# Nanobody substitutions against a flavodoxin-like protein

The target is a flavodoxin-like domain-containing protein from Pseudomonadota: MKLAILVGTMTGTAQLCAQEIELALDGDGVQVETLMMDKLHPSVFARRERVYLICTSTYGQGDVPDNAKAFYQALCSERPGLGGVRYGVFGLGDRTYVETFNFGGKRFDDILSELGAERIGERYTHDASSGTLPEELAVEWARKWLEKVRERLSQPA

The starting binder is a nanobody (VHH): QVQLVETGGGLVQAGGSLRLSCAASGNIDSIDSNGWFRQAPGKQRELVAAIFRSGRKYYADSVKGRFTISRDNTKGSVYLQMNSLKPEDTAVYYCAAYVLTSTGRLLRYWGRGTQVTVSS

A model of the two together, with the target as the first chain:
């Protein structure tokens, strides 16, 4: 099984979560790689044999992080067909932004599903205002999410 | 290609201090972020501290206020100042570097480790 973690981050928190998830999941028949969104174009999804994990923070009042903007904008403007792409979302946000809580992850979830990709499991939404460090929860969530990925991949299309 | 070498480990009494150093060689300009990990006997390797490209630092709860990570970007050297050491800090400490490739992939490289032993 191949998993690519796509990272959108301002200060490194989403990157930390992705690095901890990779360290925990890589090996034992799972090949995990982490990709920073500032180097990505929507063609990253051309490899249909991979499952994708969007690991992203939220900037300001609901924007994607700076390093994710070009990638997100290209998805919205070029609108590639993403049929057969499977993904999950690990989102970071802060409930003090009630109207736009976790919109960084939501924006990716919305555009990917609109373009035909299938989300596996629920979008994870971390609340920075809770005082809980997201990296401690990221590995636990990712292990459970991987079980859902394995179940989905065992099913006929 | 990055090679990492840790120094500064040793034996210290509880309450003491140590400074770990990590020298990097090879393509150090491609290093995106650094971390310090530790592994006690019979335990899994755990993240202790990290420093990101932005300069933001992360610390595990067990070491906050006692440990400080720093980086000399010119030399590619990374440091861990460990104060108020406790017996539970006893472990092999590993330096890690994350290299960002031109395609956006983060590759992790490990040092060989240095032993830290804190006696009560």
């Amino acid at each position: 099984m191949k998993l690519a973690i796509l990272v959108g981050t301002m200060t490194g928190t989403a990157q930390l979560c992705a690095q901890e998830i990779e360290l925990a999941l890589d090996g034992d028949g799972v090949q995990v790689e982490t990709l920073m969104m500032d180097k990505l174009h929507p063609s990253v999804f051309a490899r249909r044999e991979r499952v994708y994990l969007i690991c992203t923070s939220t900037y300001g009042q609901g924007d994607v992080p700076d390093n994710a903007k070009a990638f997100y904008q290209a998805l919205c403007s070029e609108r590639p067909g993403l049929g057969g792409v499977r993904y999950g979302v690990f989102g970071l946000g802060d409930r003090t932004y009630v109207e736009t809580f976790n919109f960084g992850g939501k924006r990716f979830d919305d555009i990917l599903s609109e373009l035909g990709a299938e989300r596996i499991g629920e979008r994870y939404t971390h609340d920075a205002s809770s005082g809980t460090l997201p990296e401690e929860l990221a590995v636990e969530w990712a292990r459970k999410w991987l079980e859902k990925v394995r179940e989905r991949l065992s099913q006929p299309a | 290609q990055v090679q990492l070498v840790e120094t500064g480990g040793g034996l210290v009494q509880a309450g003491g201090s140590l400074r770990l150093s990590c020298a990097a060689s090879g393509n150090i300009d491609s290093i995106d972020s650094n971390g310090w990990f530790r592994q006690a006997p019979g335990k899994q390797r755990e993240l202790v501290a990290a420093i990101f490209r932005s300069g933001r630092k992360y610390y595990a709860d067990s070491v906050k206020g006692r440990f400080t990570i720093s980086r000399d970007n010119t030399k590619g050297s990374v440091y861990l100042q460990m104060n108020s050491l406790k017996p539970e800090d006893t472990a092999v400490y590993y330096c890690a570097a994350y290299v960002l490739t031109s395609t956006g992939r983060l590759l992790r490289y490990w040092g060989r480790g240095t032993q830290v032993t804190v006696s009560s």

Numbering is sequential along each chain rather than by an antibody scheme, and residues belong to the binder unless marked as the target's. At the starting site, CDR2 covers target Thr11 to Leu16 and reaches target Glu135, while CDR1 hydrogen-bonds to target Gln15. CDR3 pairs with the target strand from Glu33 to Met36 and, with framework residues, meets the target helix carrying Gln19, Glu22 and Leu23.

All structures and binding outcomes here are computer predictions, not measurements. Each mutant is made from the current lead, initially the starting binder, and compared with it.

1. What happens with glutamine in place of Phe52 and histidine in place of Arg56, both in CDR2? The mutant ranks worse. Phe52 rests against target Gly12, Gln15 and Leu16, of which glutamine keeps only the glycine. His56 loses arginine's hydrogen bond to target Thr13 and only grazes target Thr11. Thinner packing at either position could be responsible.

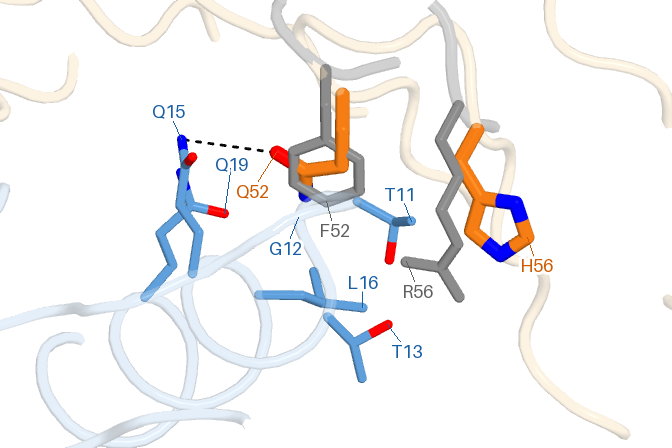
Glutamine in place of Phe52 and histidine in place of Arg56 near target Thr11, Gly12 and Leu16, with old side chains gray, new ones orange and target residues blue. These views use one predicted model apiece and draw its polar contacts as dashes; the text follows the consensus of the predictions, so the two can differ.

2. How does CDR2 respond to tyrosine in place of Phe52 and histidine in place of Tyr58? Predicted affinity falls sharply. Tyr52 loses contact with target Leu16, and His58 still hydrogen-bonds to target Glu135 but no longer packs against it. The added hydroxyl may suit the leucine poorly, or the smaller ring may cover too little.

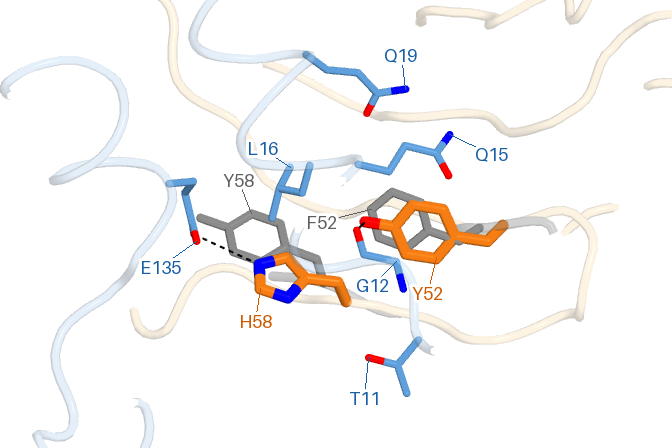
Tyrosine in place of Phe52 and histidine in place of Tyr58, with target Gln15, Leu16 and Glu135.

3. What comes of serine in place of Tyr98, isoleucine in place of Gly104 and lysine in place of Arg105? This CDR3 mutant ranks far worse. In the current lead, these positions meet target Gln19, the backbone of target Met36, and target Glu33 and Leu35, respectively. The mutant cannot be placed reliably on the target, so there are no new contacts to explain the drop.

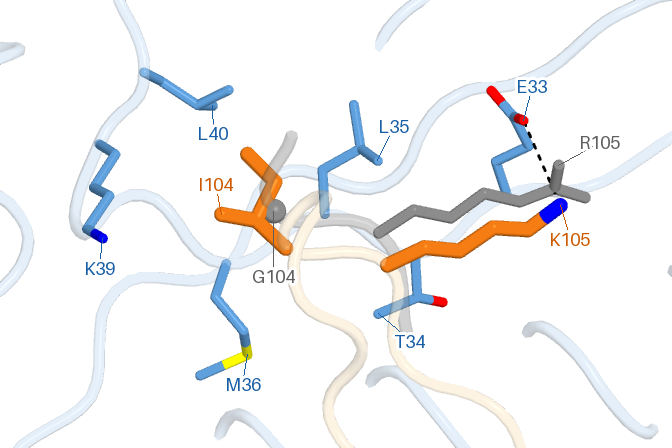
Isoleucine in place of Gly104 and lysine in place of Arg105, beside target Glu33 to Met36.

4. What about tyrosine in place of Ser33 in CDR1, with serine in place of Arg56? Predicted affinity falls a long way. Tyr33 trades a hydrogen bond to target Gln15 for packing against target Gln15 and Leu16, while Ser56 loses the bond to target Thr13. Elsewhere, Arg108 gains a hydrogen bond to target Gln19 and Tyr58 loses its own to target Glu135. Position 33 may now be too bulky, or 56 too small.

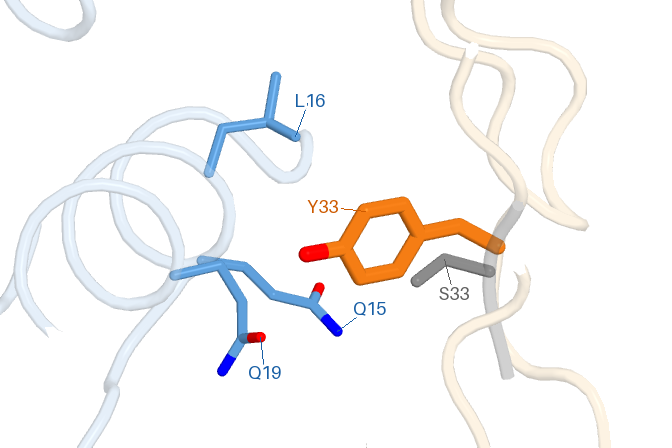
Tyrosine in place of Ser33, with target Gln15, Leu16 and Gln19.

5. How do leucine in place of Arg56 and asparagine in place of Tyr98 fare? Together they rank worse. Leu56 stays against target Thr11 but cannot hydrogen-bond to target Thr13. Asn98 replaces ring packing on target Gln19 with a hydrogen bond, and Arg108 leaves target Leu23. The new polar contact apparently does not repay these losses.

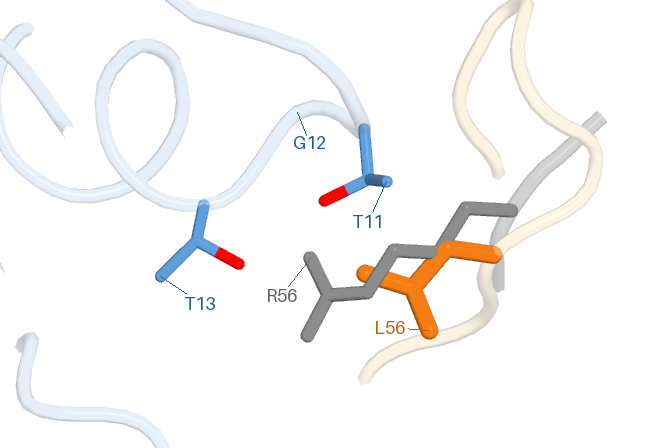
Leucine in place of Arg56, beside target Thr11, Gly12 and Thr13.

6. What follows from arginine in place of Tyr98 and phenylalanine in place of Leu106, both in CDR3? Predicted affinity falls steeply. Leu106 ordinarily nestles among target Gln15, Thr34 and Met36, its backbone paired with the threonine's. A ring might crowd that space, but the modelled complex is too uncertain to implicate either substitution.

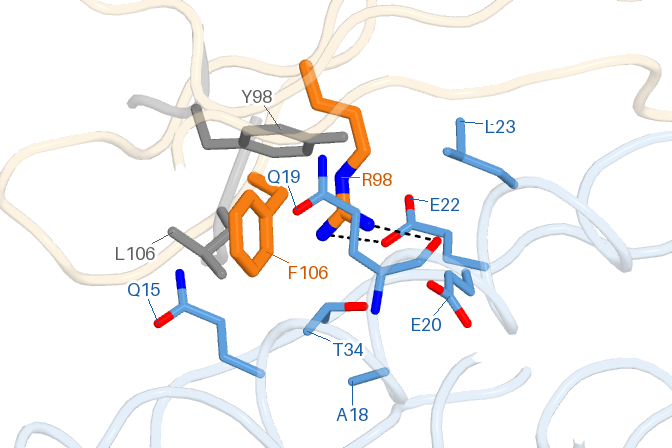
Phenylalanine in place of Leu106 and arginine in place of Tyr98, with target Gln15, Gln19 and Thr34.

7. What is the effect of leucine in place of Asp32 in CDR1 and asparagine in place of Tyr58? The mutant ranks much worse. Leu32 touches target Met36 but gives up the hydrogen bond to target Gln15. Asn58, like histidine earlier, bonds to target Glu135 without packing against it. This hints that tyrosine's broad ring matters, although neither mutant isolates it.

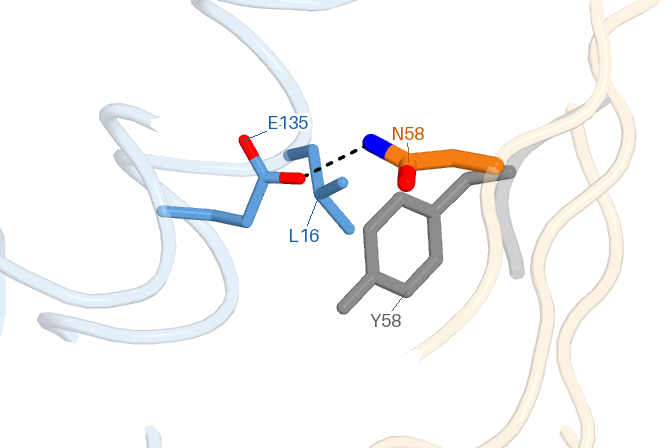
Asparagine in place of Tyr58, with target Leu16 and Glu135.

8. How does CDR2 take lysine in place of Arg53, valine in place of Ser54 and phenylalanine in place of Arg56? Predicted affinity rises, and this mutant becomes the current lead. Position 53 has no lasting target contact before or after. Val54 and Phe56 both lie against target Thr11, giving up hydrogen bonds to its backbone and to target Thr13. Ser33 switches its hydrogen bond from target Gln15 to target Gln19, and framework Trp110 meets target Leu23. Improved packing is a plausible cause, but no single substitution can take the credit.

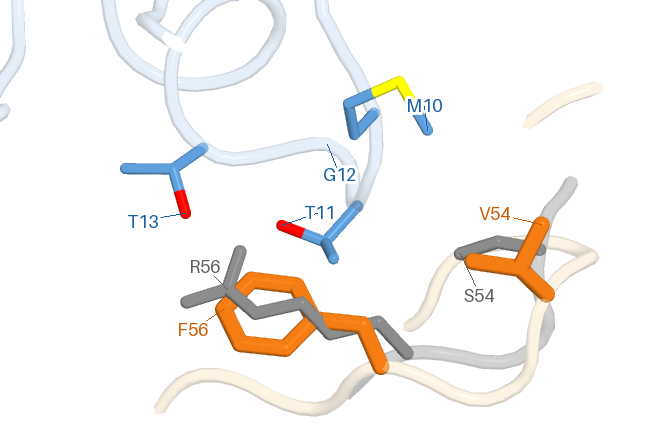
Phenylalanine in place of Arg56 and valine in place of Ser54, beside target Met10 to Thr13.

9. What does threonine in place of Gly104 do in CDR3? It ranks worse. The backbone hydrogen bond with target Met36 survives, and threonine adds a further bond to that backbone, plus packing against target Met36 and Lys39. These gains do not explain the result. Perhaps the loop needs a backbone shape that glycine adopts more easily.

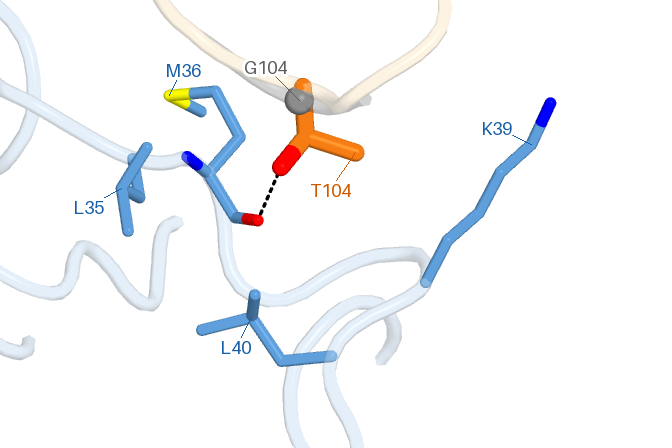
Threonine in place of Gly104, with target Met36 and Lys39.

10. And serine in place of Val54, the starting residue at this CDR2 position? Predicted affinity rises, and the substitution joins the current lead. Serine recovers the hydrogen bond to the backbone of target Thr11 while still packing against it. The gain in mutant 8 therefore seems to come from Lys53, Phe56 or both, despite the valine.

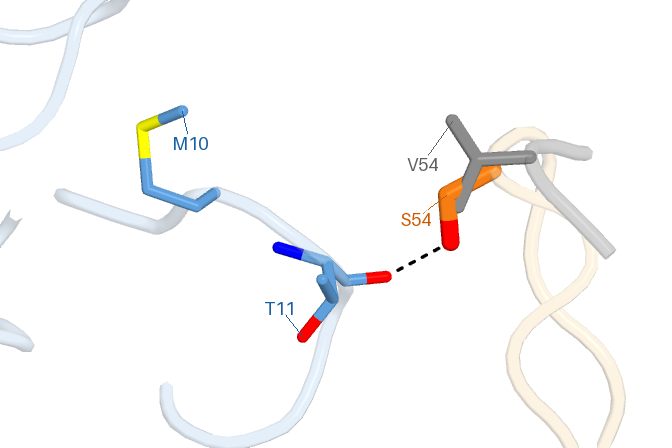
Serine in place of Val54, beside target Met10 and Thr11.

11. What results from threonine in place of Ser33, asparagine in place of Ser54 and threonine in place of Lys57? The combination ranks far worse. The hydrogen bond at 33 moves from target Gln19 to target Gln15, and that at 54 from the backbone of target Thr11 to that of target Met10. Position 57, in CDR2, holds no stable contact either way. Phe37 loses target Leu23 and Phe56 loses target Gly12, suggesting that the binder sits differently.

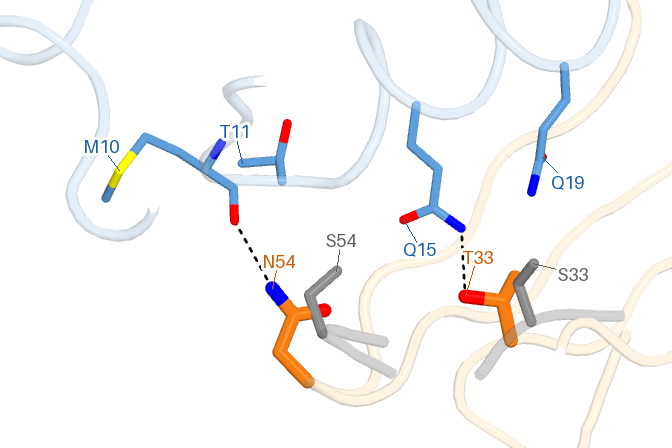
Asparagine in place of Ser54 and threonine in place of Ser33, with target Met10, Thr11, Gln15 and Gln19.

12. How does tyrosine in place of Phe56 compare? It ranks about the same, so phenylalanine stays. Either ring covers target Thr11 and Gly12, although framework Asp61 loses a contact with target Leu133 in the mutant. The ring appears to do the work, with the hydroxyl adding little.

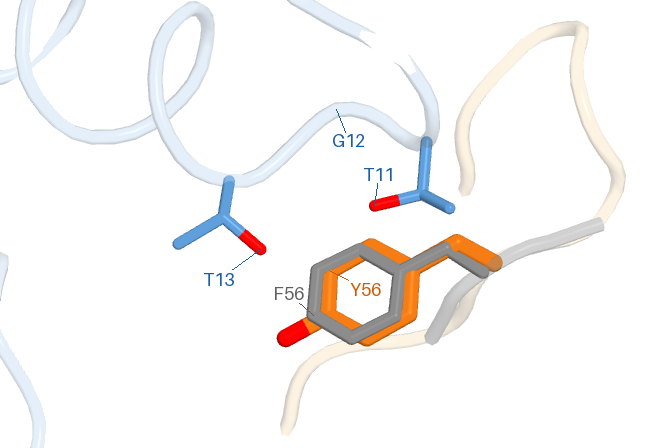
Tyrosine in place of Phe56, beside target Thr11, Gly12 and Thr13.

13. What does lysine in place of Arg105 do alone? Predicted affinity is essentially unchanged, and arginine is retained. Lysine keeps the salt bridge to target Glu33 and the packing against target Glu33 and Leu35. Either long, positive side chain seems to serve, which points to the other substitutions as the trouble in mutant 3.

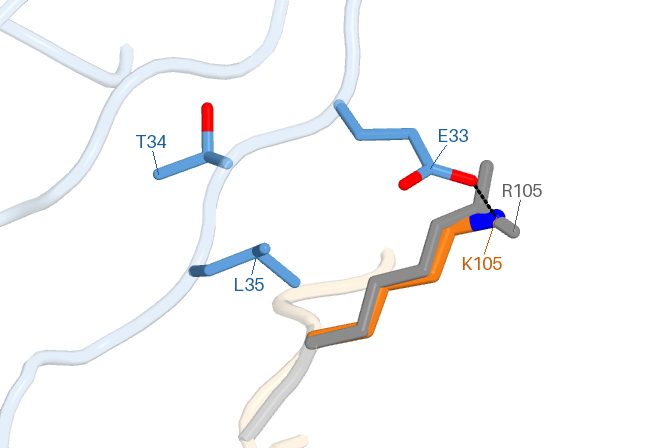
Lysine in place of Arg105, with target Glu33, Thr34 and Leu35.

14. What if lysine in place of Arg105 comes with phenylalanine in place of Ser33 and leucine in place of Ser102? Predicted affinity falls markedly. In CDR3, Lys105 keeps the salt bridge and position 102 still only brushes target Lys39. Phe33 abandons the hydrogen bond to target Gln19 to lie on target Gln15 and Leu16. Although Ala50, Tyr58 and Asp61 gain contacts, Phe52 loses target Gln15 and Ser54 loses target Thr11. The new ring may be displacing CDR2.

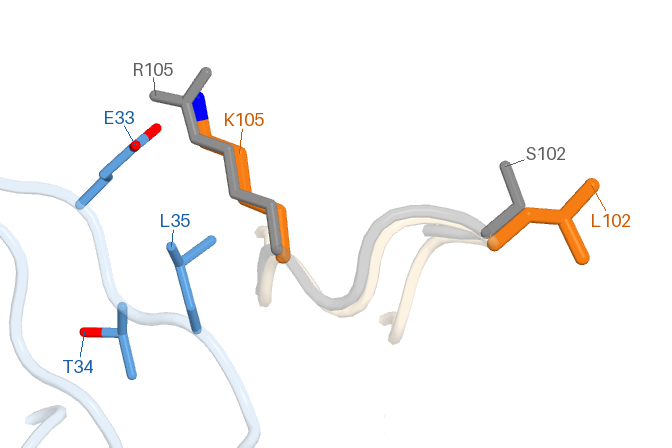
Lysine in place of Arg105 and leucine in place of Ser102, with target Glu33 to Leu35.

15. Where do lysine in place of Ser33, histidine in place of Tyr58 and leucine in place of Tyr98 leave the design? It ranks much worse. In the current lead, Ser33 and Tyr98 engage target Gln19, while Tyr58 meets target Leu16 and Glu135. No dependable arrangement emerges for the mutant, so the cause remains open.

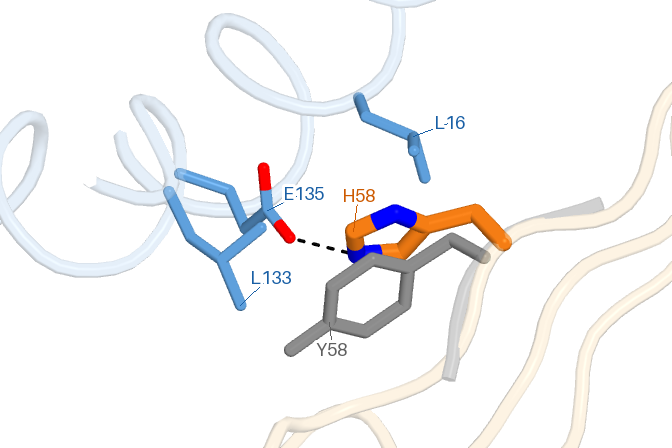
Histidine in place of Tyr58, with target Leu16, Leu133 and Glu135.

16. What happens with asparagine in place of Ser33 and aspartate in place of Thr101? The mutant ranks better and becomes the current lead. Asn33 keeps the hydrogen bond to target Gln19, while position 101, in CDR3, has no persistent contact in either form. Ala50 now meets target Leu16 and Leu106 meets target Gln19, though Ser54 loses its packing against target Thr11 and Tyr58 its hydrogen bond to target Glu135. A closer fit along the helix may explain the gain, and either substitution could produce it.

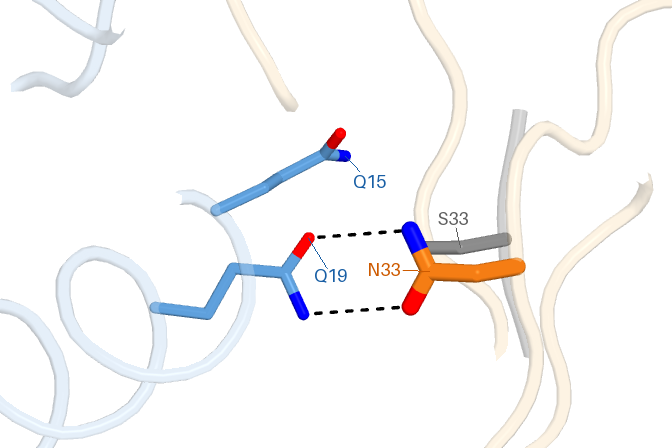
Asparagine in place of Ser33, with target Gln15 and Gln19.

17. How do tyrosine in place of Asp32, tryptophan in place of Phe52 and threonine in place of Ser54 perform? Predicted affinity falls heavily. Tyr32 reaches target Met36 and Asp38, and Trp52 adds a hydrogen bond to target Gln15, among other gains. However, Thr54 disengages from target Thr11, Asn33 switches from target Gln19 to target Gln15, and framework Phe37 and Leu47 lose target Leu23 and Leu16, respectively. The larger side chains may win local contacts at the expense of overall fit.

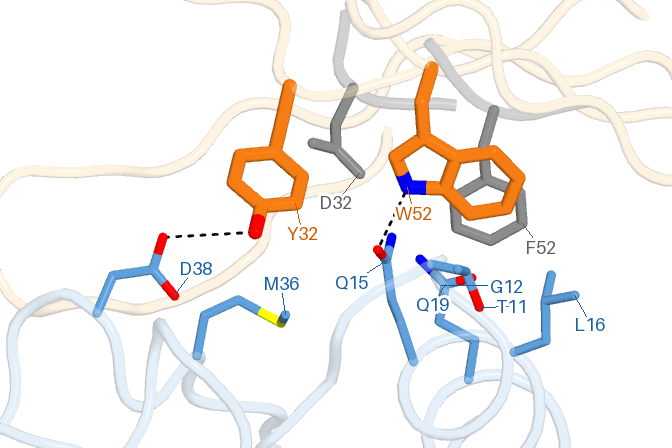
Tryptophan in place of Phe52 and tyrosine in place of Asp32, with target Gln15, Leu16, Met36 and Asp38.

18. What does serine in place of Tyr59 do in CDR2? The ranking holds roughly level, and the current lead stands. Both side chains only skim target Leu133, so this ring probably contributes little to the interface.

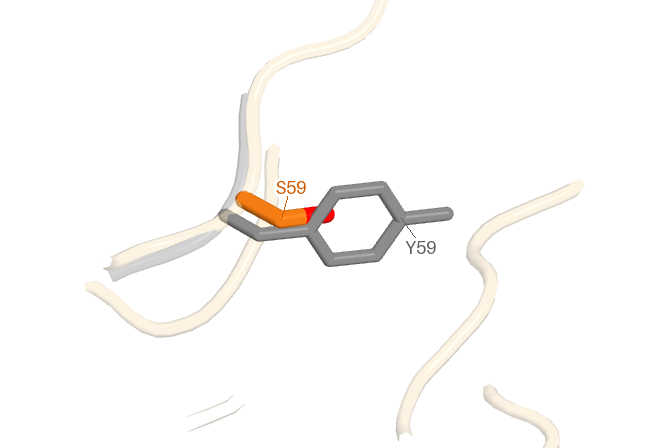
Serine in place of Tyr59, with no target residue near enough to be drawn.

The best design overall is mutant 16: QVQLVETGGGLVQAGGSLRLSCAASGNIDSIDNNGWFRQAPGKQRELVAAIFKSGFKYYADSVKGRFTISRDNTKGSVYLQMNSLKPEDTAVYYCAAYVLDSTGRLLRYWGRGTQVTVSS

It differs from the starting binder by Asn33, Lys53, Phe56 and Asp101. It ranks far better than the start, and its interface is predicted with confidence.

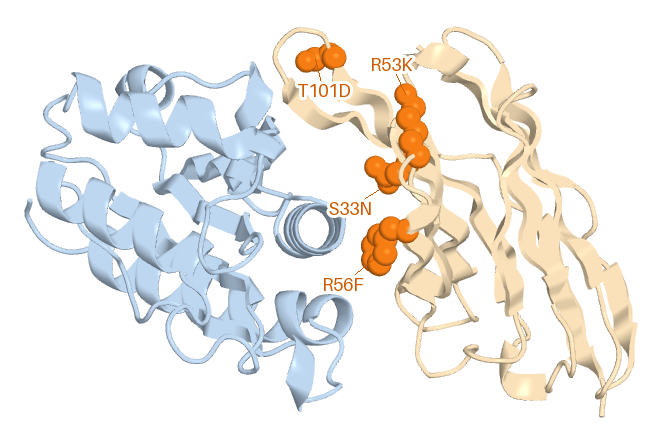
The whole final complex, with the target pale blue, the binder pale orange and side chains that differ from the start as orange spheres.

What does this target want from a binder? Over target Thr11 to Leu16, the predictions favor aromatic packing from CDR2: phenylalanine at 52, phenylalanine or tyrosine at 56, and tyrosine at 58, which also reaches target Glu135 and Glu136. Among these rings they favor a small serine at 54, hydrogen-bonded to the backbone of target Thr11. In CDR1 they favor compact polar residues, with Asp32 bonded to target Gln15 and Asn33 to target Gln19.

Along the target strand, the favored CDR3 pairs its backbone through Gly104 and Leu106 and offers arginine or lysine at 105 to target Glu33. Along the helix, the best design keeps Tyr98 against target Gln19, a salt bridge from Arg108 to target Glu22, and hydrophobic framework cover for target Leu16 and Leu23 from Phe37, Leu47 and Trp110.

The predictions argue against valine at 54 and threonine at 104. Less directly, because these substitutions come only in combinations, they disfavor rings at 33, smaller side chains at 58, and replacing Phe52 or Tyr98. Added contacts alone do not ensure a rise in predicted affinity, particularly when neighboring residues lose theirs.